# Side-chain changes in a minibinder for a bacterial DUF3305 protein

The target was a bacterial DUF3305 domain-containing protein.

Target sequence: MLSRKFPVALLMERRQIQQGYWILPHWQLLGVIAGNSLAGKDLGRVAVHSENNCEQFLWTGFGLRLFKDSAESYWYNLVGKTPSLFVVCRADTEYELAPFIVTADYDEAASHMEADDTVFSAPMPPEIYPWLEQYVVANYQPREKKKRKRKSWLEESKYGKGRPKIQQNRG

Starting minibinder: SRYEELLSLAKQIAEIYLNNPSLPPPTAEKIAEILLKEEDEDDEEEKEIFASAMEEFRKLLEEKDRERRRRQRRQ

Folding the sequences together gives this model.
Amino acid sequence: MLSRKFPVALLMERRQIQQGYWILPHWQLLGVIAGNSLAGKDLGRVAVHSENNCEQFLWTGFGLRLFKDSAESYWYNLVGKTPSLFVVCRADTEYELAPFIVTADYDEAASHMEADDTVFSAPMPPEIYPWLEQYVVANYQPREKKKRKRKSWLEESKYGKGRPKIQQNRG
Amino acid sequence: SRYEELLSLAKQIAEIYLNNPSLPPPTAEKIAEILLKEEDEDDEEEKEIFASAMEEFRKLLEEKDRERRRRQRRQ
Repeated sequence: MLSRKFPVALLMERRQIQQGYWILPHWQLLGVIAGNSLAGKDLGRVAVHSENNCEQFLWTGFGLRLFKDSAESYWYNLVGKTPSLFVVCRADTEYELAPFIVTADYDEAASHMEADDTVFSAPMPPEIYPWLEQYVVANYQPREKKKRKRKSWLEESKYGKGRPKIQQNRG
Repeated sequence: SRYEELLSLAKQIAEIYLNNPSLPPPTAEKIAEILLKEEDEDDEEEKEIFASAMEEFRKLLEEKDRERRRRQRRQ
């Protein structure tokens, strides 16, 4: 099950900012929190701080899902100066702004920005880094091995017994 | 263990707030309530452990930040 999710929570902030005569909302992602204890939580948000012009929300029910076609992008993320996660959000009638995708793939995040979705970034939780690294090692080989990553992966993982049979699916 | 998972979450949350010094401090009990929503019999004790861990990490990071600012002023 190469596409399991790693459970995350998203800490987001809404602040009201004055621009001329108008008070407009400004959203930001404060960070991504990761851990197995977040598994199984319902999708949704809870206010964790509320003051006159600042509200902070914890979103649960999300996870980081991996795809083989993105392994090269994951590698560039991991070797960068600040490994990051990206959270893609859309306007929502109930929540004003709601996240709907968490990804480590910059190309995926960039395509959503081109489609006028709002994209935030935050540092990658240390709990995710080794999990993502193992996936990249299994599915991507940089440089002269780049065009052989499928073959190399197949040679190393071409055995049904080497993997936990696991569960069912996504996460 | 469950304790180690709660400690890890507390560390991550504390780090977020300390890296953003303009943010108000988190209400540790509120965050613990959300994360422990499964409602088992030990959740009051777990809330106290979580809050204590966050407070300890907050103090440690503040001391580290004070030392960093002190060095910058002397340069």

Every structure and change in binding described here was computed, not measured.

## The second helix and the loop after it

The first step changed the binder's isoleucine 31 to valine and lysine 37 to alanine, and the predicted effect was strongly favorable for binding. Ile31, in the second helix, had rested against the target's Val48. The shorter Val31 kept that contact and also met target Leu58, which suggests that the helix sat more snugly on these hydrophobic strand residues. Loop position 37 only grazed target Lys41 before and after, though alanine removed a positive charge near that lysine.

Elsewhere, binder Asn20 gained a hydrogen bond to the backbone of target Leu30, while the backbone of binder Leu35 lost one to Lys41. Neither mutation was tested alone, so the credit belongs to the pair. Both were carried forward in the parent, the best design so far and the basis of each new step.

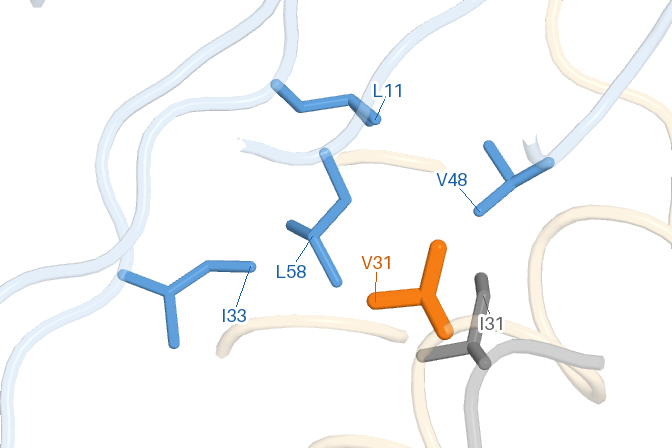
Isoleucine 31 to valine, with the old side chain in gray, the new one in orange, and target Leu11, Ile33, Val48 and Leu58 in blue. Throughout, dashed lines are the polar contacts of just the one model drawn; the text follows the consensus of the predictions, so the two can differ.

Changing alanine 37 to leucine gave a worse predicted binder. Where alanine had brushed only the target's Lys41, leucine also reached toward its Val46, Leu58 and Thr60 without settling against any of them. A larger hydrophobic side chain generally pays off when it is buried, and this one may have stayed too exposed. New contacts from binder Tyr17 to target Leu11 and Gln56 did not make up the difference.

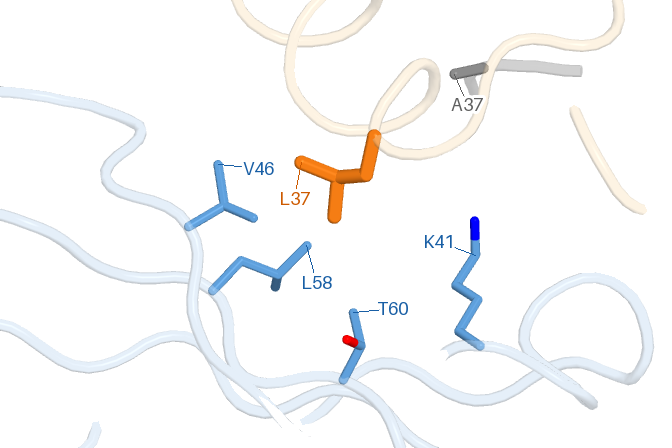
Alanine 37 to leucine near target Lys41, Val46, Leu58 and Thr60, with the old binder laid onto the new pose.

## The middle of the first helix

It would seem that changing glutamine 12 to arginine left predicted affinity far lower. The binder's Gln12 had lain against target Ile33 and Glu127, hydrogen bonding to both Glu127 and the backbone of target Ala34. Arginine formed a salt bridge with Glu127 and touched target Pro126, but gave up Ile33 and Ala34. Pairing opposite charges was apparently a poor trade for a shorter amide that fitted against the target's backbone.

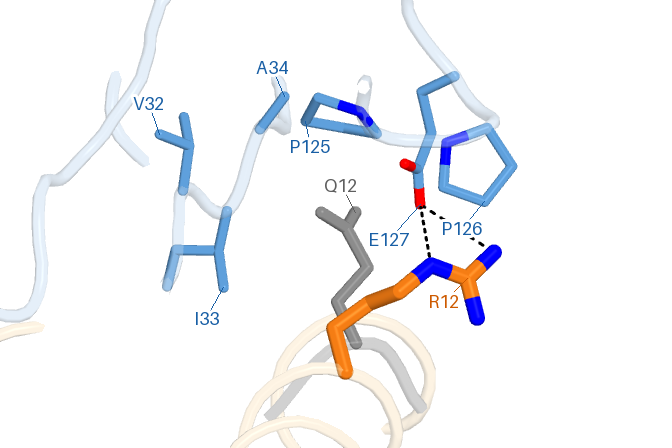
Glutamine 12 to arginine, beside target Ile33, Ala34, Pro126 and Glu127.

## Around the end of the second helix

The next step shortened isoleucine 34 to valine, with a computed effect that was unfavorable for binding. Valine preserved the backbone hydrogen bond to target Lys41 and the contact with target Leu58, and it added the target's Val46. Binder Ile16 also picked up target Leu11, so the contacts do not explain the loss. The same substitution had been part of the successful pair at position 31, but it did not transfer one turn along the helix.

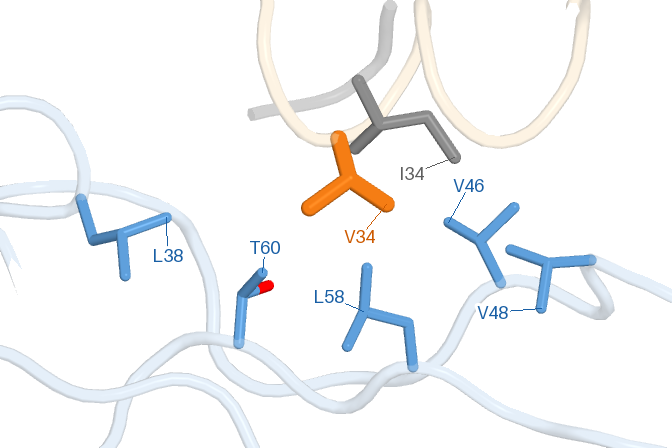
Isoleucine 34 to valine, among target Leu38, Val46, Val48, Leu58 and Thr60.

Glutamate 39 to aspartate, together with glutamate 63 to alanine, made a worse binder in the prediction. Position 39 lay in the binder's loop and position 63 in its third helix, and neither held a steady contact with the target before or after. Binder Leu23 gained a contact with target Gln56, leaving no visible cause for the decline at the interface.

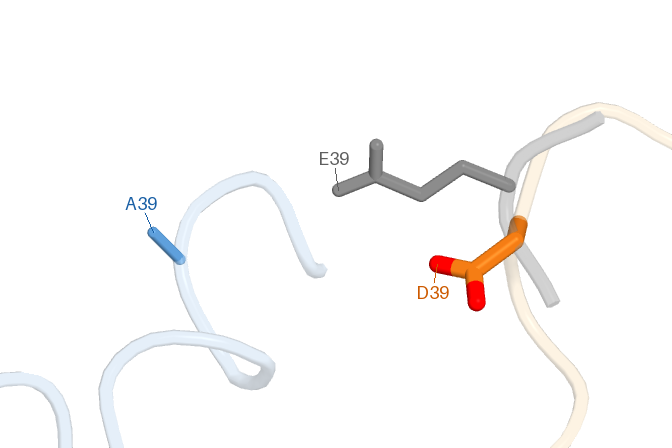
Glutamate 39 to aspartate, shown with target Ala39.

Changing leucine 35 to aspartate appeared to leave modelled affinity much lower. The binder's Leu35 had nestled among the target's Ala9, Ile33, Leu38 and Leu58. Aspartate lost all of that packing and made only a backbone hydrogen bond to target Lys41. A charged carboxylate is costly to strip of water, so it was probably a bad match for this nonpolar patch. Binder Tyr17 again gained contacts with target Leu11 and Gln56 without rescuing the design.

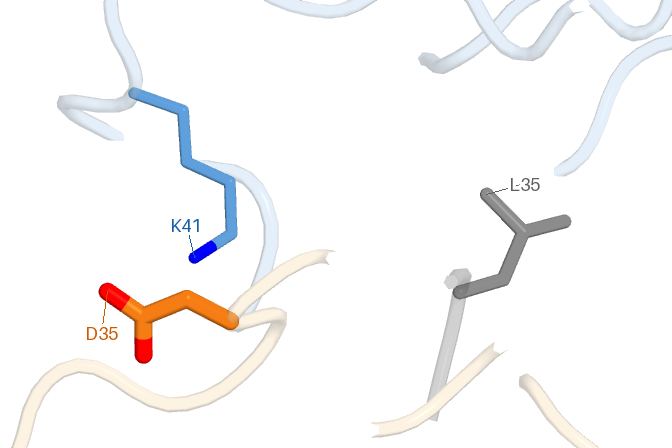
Leucine 35 to aspartate near target Lys41, with the old binder laid onto the new pose.

Another step paired isoleucine 34 to proline with alanine 37 to leucine, and the expected effect was strongly unfavorable for binding. Pro34 still touched target Leu58 and kept the backbone hydrogen bond to target Lys41, while Leu37 found no lasting partner. Proline lacks the amide hydrogen that helps hold a helix together and may have strained this one. Leu37 had already been a setback alone, however, so the loss cannot be assigned wholly to proline.

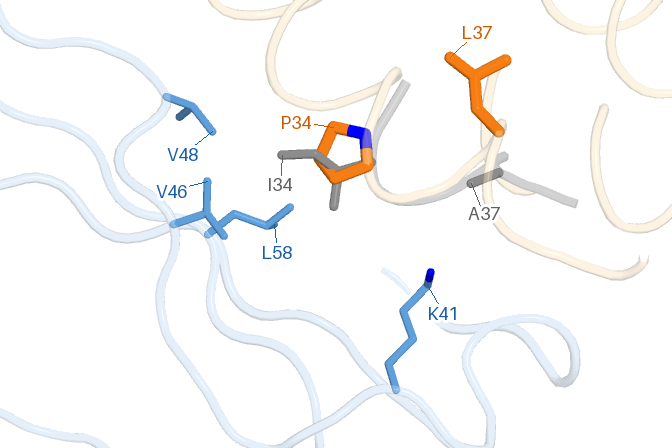
Isoleucine 34 to proline and alanine 37 to leucine, with target Lys41, Val46, Val48 and Leu58.

## The first helix beside the target's Ala34 and Ser37

Glutamate 5 to glutamine, combined with glutamine 12 to valine, produced a far worse predicted binder. In the parent, Glu5 had only skimmed target Ser37, whereas Gln12 had hydrogen bonded to target Ala34 and Glu127. The variant could not be placed reliably on the target, so its contacts are unknown. Valine's side chain cannot form those hydrogen bonds, which makes position 12 a plausible cause, although this step did not separate the mutations.

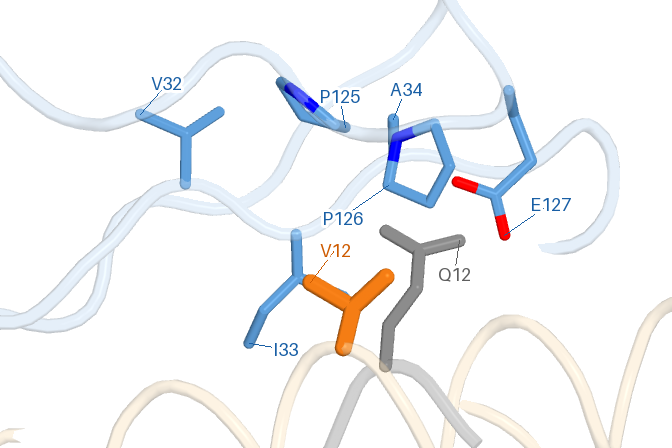
Glutamine 12 to valine, shown with target Ile33, Ala34 and Glu127.

It would seem that changing leucine 6 to asparagine lowered computed affinity. The binder's Leu6 had made only glancing contact with target Ser37, and asparagine made none that persisted. So little was lost at the interface that the cause may lie within the binder, since asparagine is less suited to a helix than leucine.

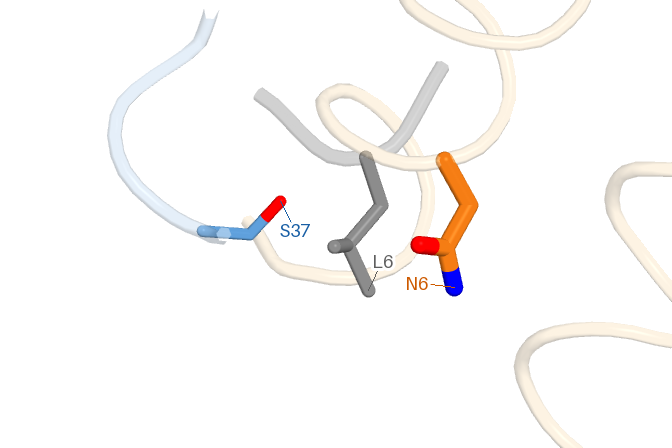
Leucine 6 to asparagine, near target Ser37.

## Facing the target's Lys41 and Val48

For leucine 36 to phenylalanine with glutamate 38 to serine, the predicted effect was unfavorable for binding. Neither binder residue had engaged the target in the parent. The new aromatic ring at the end of the second helix just reached target Lys41, and Ser38 in the loop stayed out of contact. These small differences offer no clear reason for the result.

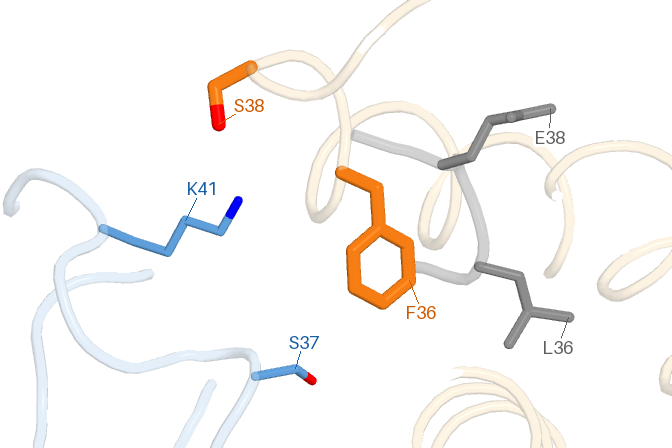
Leucine 36 to phenylalanine and glutamate 38 to serine near target Ser37 and Lys41, with the old binder laid onto the new pose.

Changing lysine 30 to leucine yielded a worse binder, as modelled. Both side chains leaned from the second helix onto target Val48, and the variant added a hydrogen bond from binder Tyr17 to target Gln56. Lysine can pack with its hydrocarbon stem while keeping its charged tip in water. That may have suited this site better than a branched, wholly nonpolar group, though the contacts do not show why.

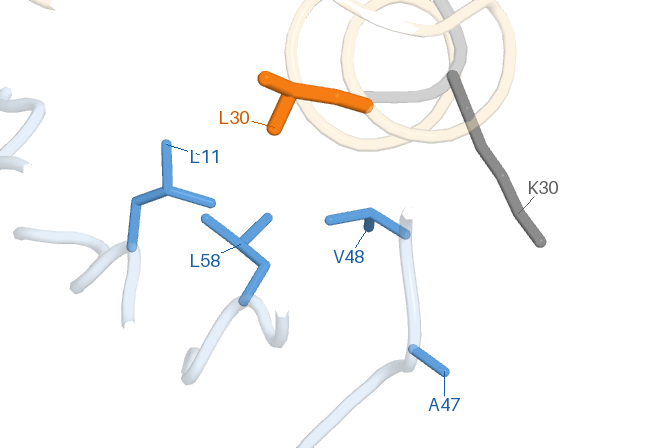
Lysine 30 to leucine, with target Leu11, Ala47, Val48 and Leu58.

## Where the helices meet the target's hydrophobic surface

Enlarging leucine 9 to phenylalanine seemed to leave predicted affinity far lower. Leu9, in the binder's first helix, had rested on target Leu38, and the ring extended that contact to the target's Ile33 and Leu58. Binder Tyr17 gained contacts too, but binder Asn20 lost its hydrogen bond to the backbone of target Leu30. One reading is that the ring crowded a patch already served by binder Leu35 and shifted the helix, touching more of the target while fitting it less well.

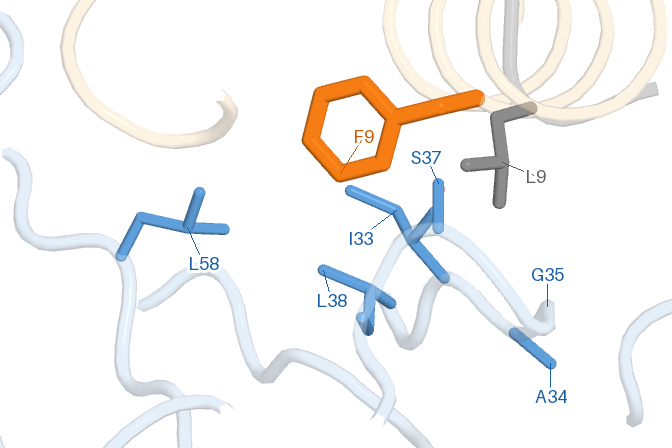
Leucine 9 to phenylalanine, among target Ile33, Ser37, Leu38 and Leu58.

The following step combined glutamate 5 to proline with lysine 30 to arginine, and its modelled effect was unfavorable for binding. Position 5 still grazed target Ser37, and Arg30 lay against target Val48 as lysine had. Proline might have disturbed the first helix, or arginine's broader tip might have fitted less well, but the unchanged contacts cannot settle it.

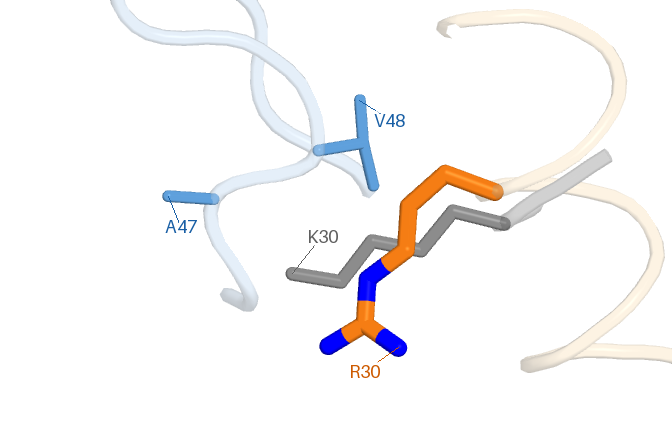
Lysine 30 to arginine, beside target Ala47 and Val48.

## Along the first helix

Changing lysine 11 to arginine gave a far better predicted binder. Neither side chain made steady contact with the target from this spot in the first helix. The contact gained was a distant one, a hydrogen bond from the backbone of binder Ala37 to target Lys41. Arginine keeps the positive charge and suits helices well, so it may have steadied the binder or adjusted its seating, but local contacts do not explain a gain this large. Arg11 joined Val31 and Ala37 in the new parent.

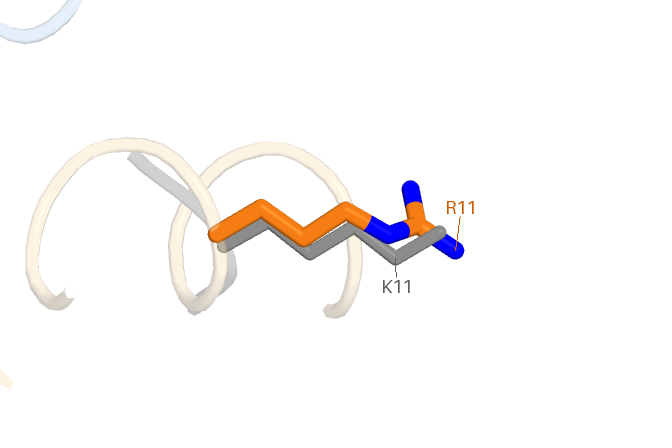
Lysine 11 to arginine, with no target residue close enough to be drawn.

It would seem that serine 8 to asparagine, together with isoleucine 16 to tryptophan, left expected affinity much lower. The binder's Ser8 had hydrogen bonded to target Glu127, which asparagine scarcely reached. Ile16 had covered the target's Leu30, Gly31 and Ile33, while tryptophan kept Ile33 and exchanged the others for target Leu11.

Farther away, binder Ser22 lost its hydrogen bonds to target Glu13 and Gln56, and binder Thr27 stopped packing against target His49. New contacts from binder Ile34 to target Val46 and binder Glu39 to target Gly40 did not compensate. The bulky ring may have levered the binder out of position, though either mutation could have contributed.

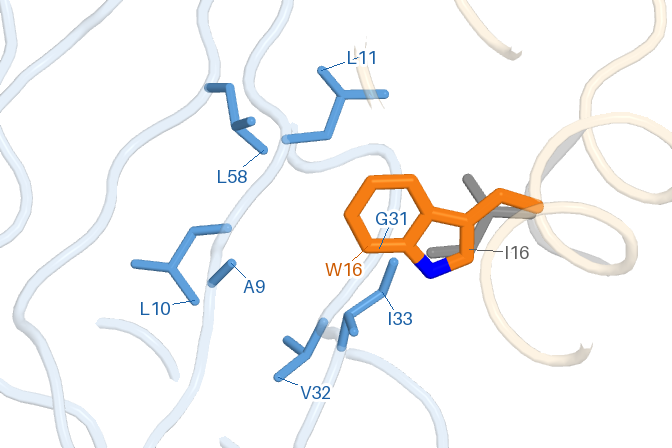
Isoleucine 16 to tryptophan, with target Ala9, Leu11, Gly31, Ile33 and Leu58.

## The third helix

For serine 52 to glycine, the computed effect was strongly unfavorable for binding. This binder position had no steady contact with the target in either form, yet the hydrogen bond from the backbone of binder Ala37 to target Lys41 disappeared. Glycine makes helices more flexible, so it may have loosened the scaffold that held the contacting residues in place. The parent kept Ser52.

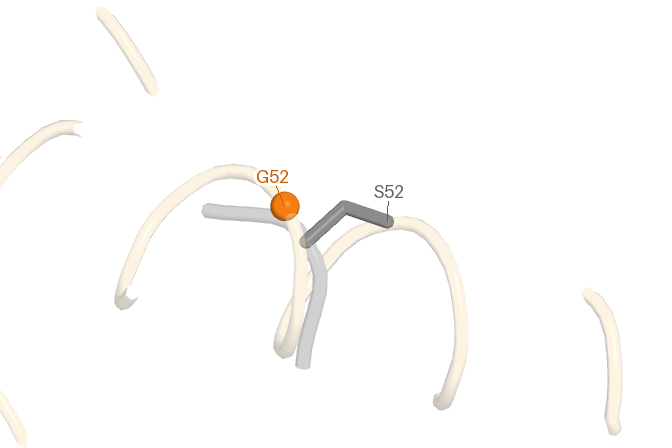
Serine 52 to glycine, with no target residue near enough to appear.

## The whole interface

The best design carried isoleucine 31 to valine, lysine 37 to alanine and lysine 11 to arginine. It was predicted to bind far better than the starting design, with a confidently modelled interface.

Final sequence: SRYEELLSLARQIAEIYLNNPSLPPPTAEKVAEILLAEEDEDDEEEKEIFASAMEEFRKLLEEKDRERRRRQRRQ

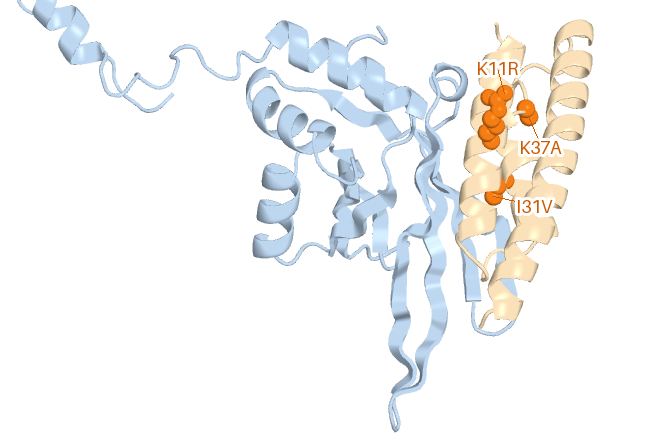
The whole final complex, with the target in pale blue, the binder in pale orange and the side chains that differ from the start as orange spheres.

The predictions favored a binder that covered the target's Ile33, Leu38, Val48 and Leu58 with medium-sized aliphatic side chains. The binder's first helix supplied Leu9, Ile13 and Ile16, and its second supplied Val31, Ile34 and Leu35. Size appeared to matter site by site, with leucine preferred over phenylalanine at 9 and isoleucine over valine at 34. Lysine was preferred over leucine at binder position 30, even though it lay on the target's nonpolar Val48.

Around that core, the favored design used compact polar groups. Binder Gln12 hydrogen bonded to the backbone of target Ala34, and binder Ser8 to target Glu127. The binder's Asn20, Ser22 and Thr27, which were never mutated, bonded to the target's Leu30 backbone, Glu13 and His49, respectively. Alanine suited binder position 37, whose backbone met target Lys41, and Arg11 and Ser52 mattered despite having no steady target contact.

For this target, the predictions argued against a negative charge at binder position 35, an aromatic ring at 9, leucine at 37, arginine in place of Gln12, and helix-weakening residues such as asparagine at 6 or glycine at 52. Helical prolines, valine at 12 and tryptophan at 16 were also disfavored, though each was tested only alongside another mutation. Added contacts often came with weaker predicted binding, so the results favored closely fitted side chains on well-supported helices over simply touching more of the target.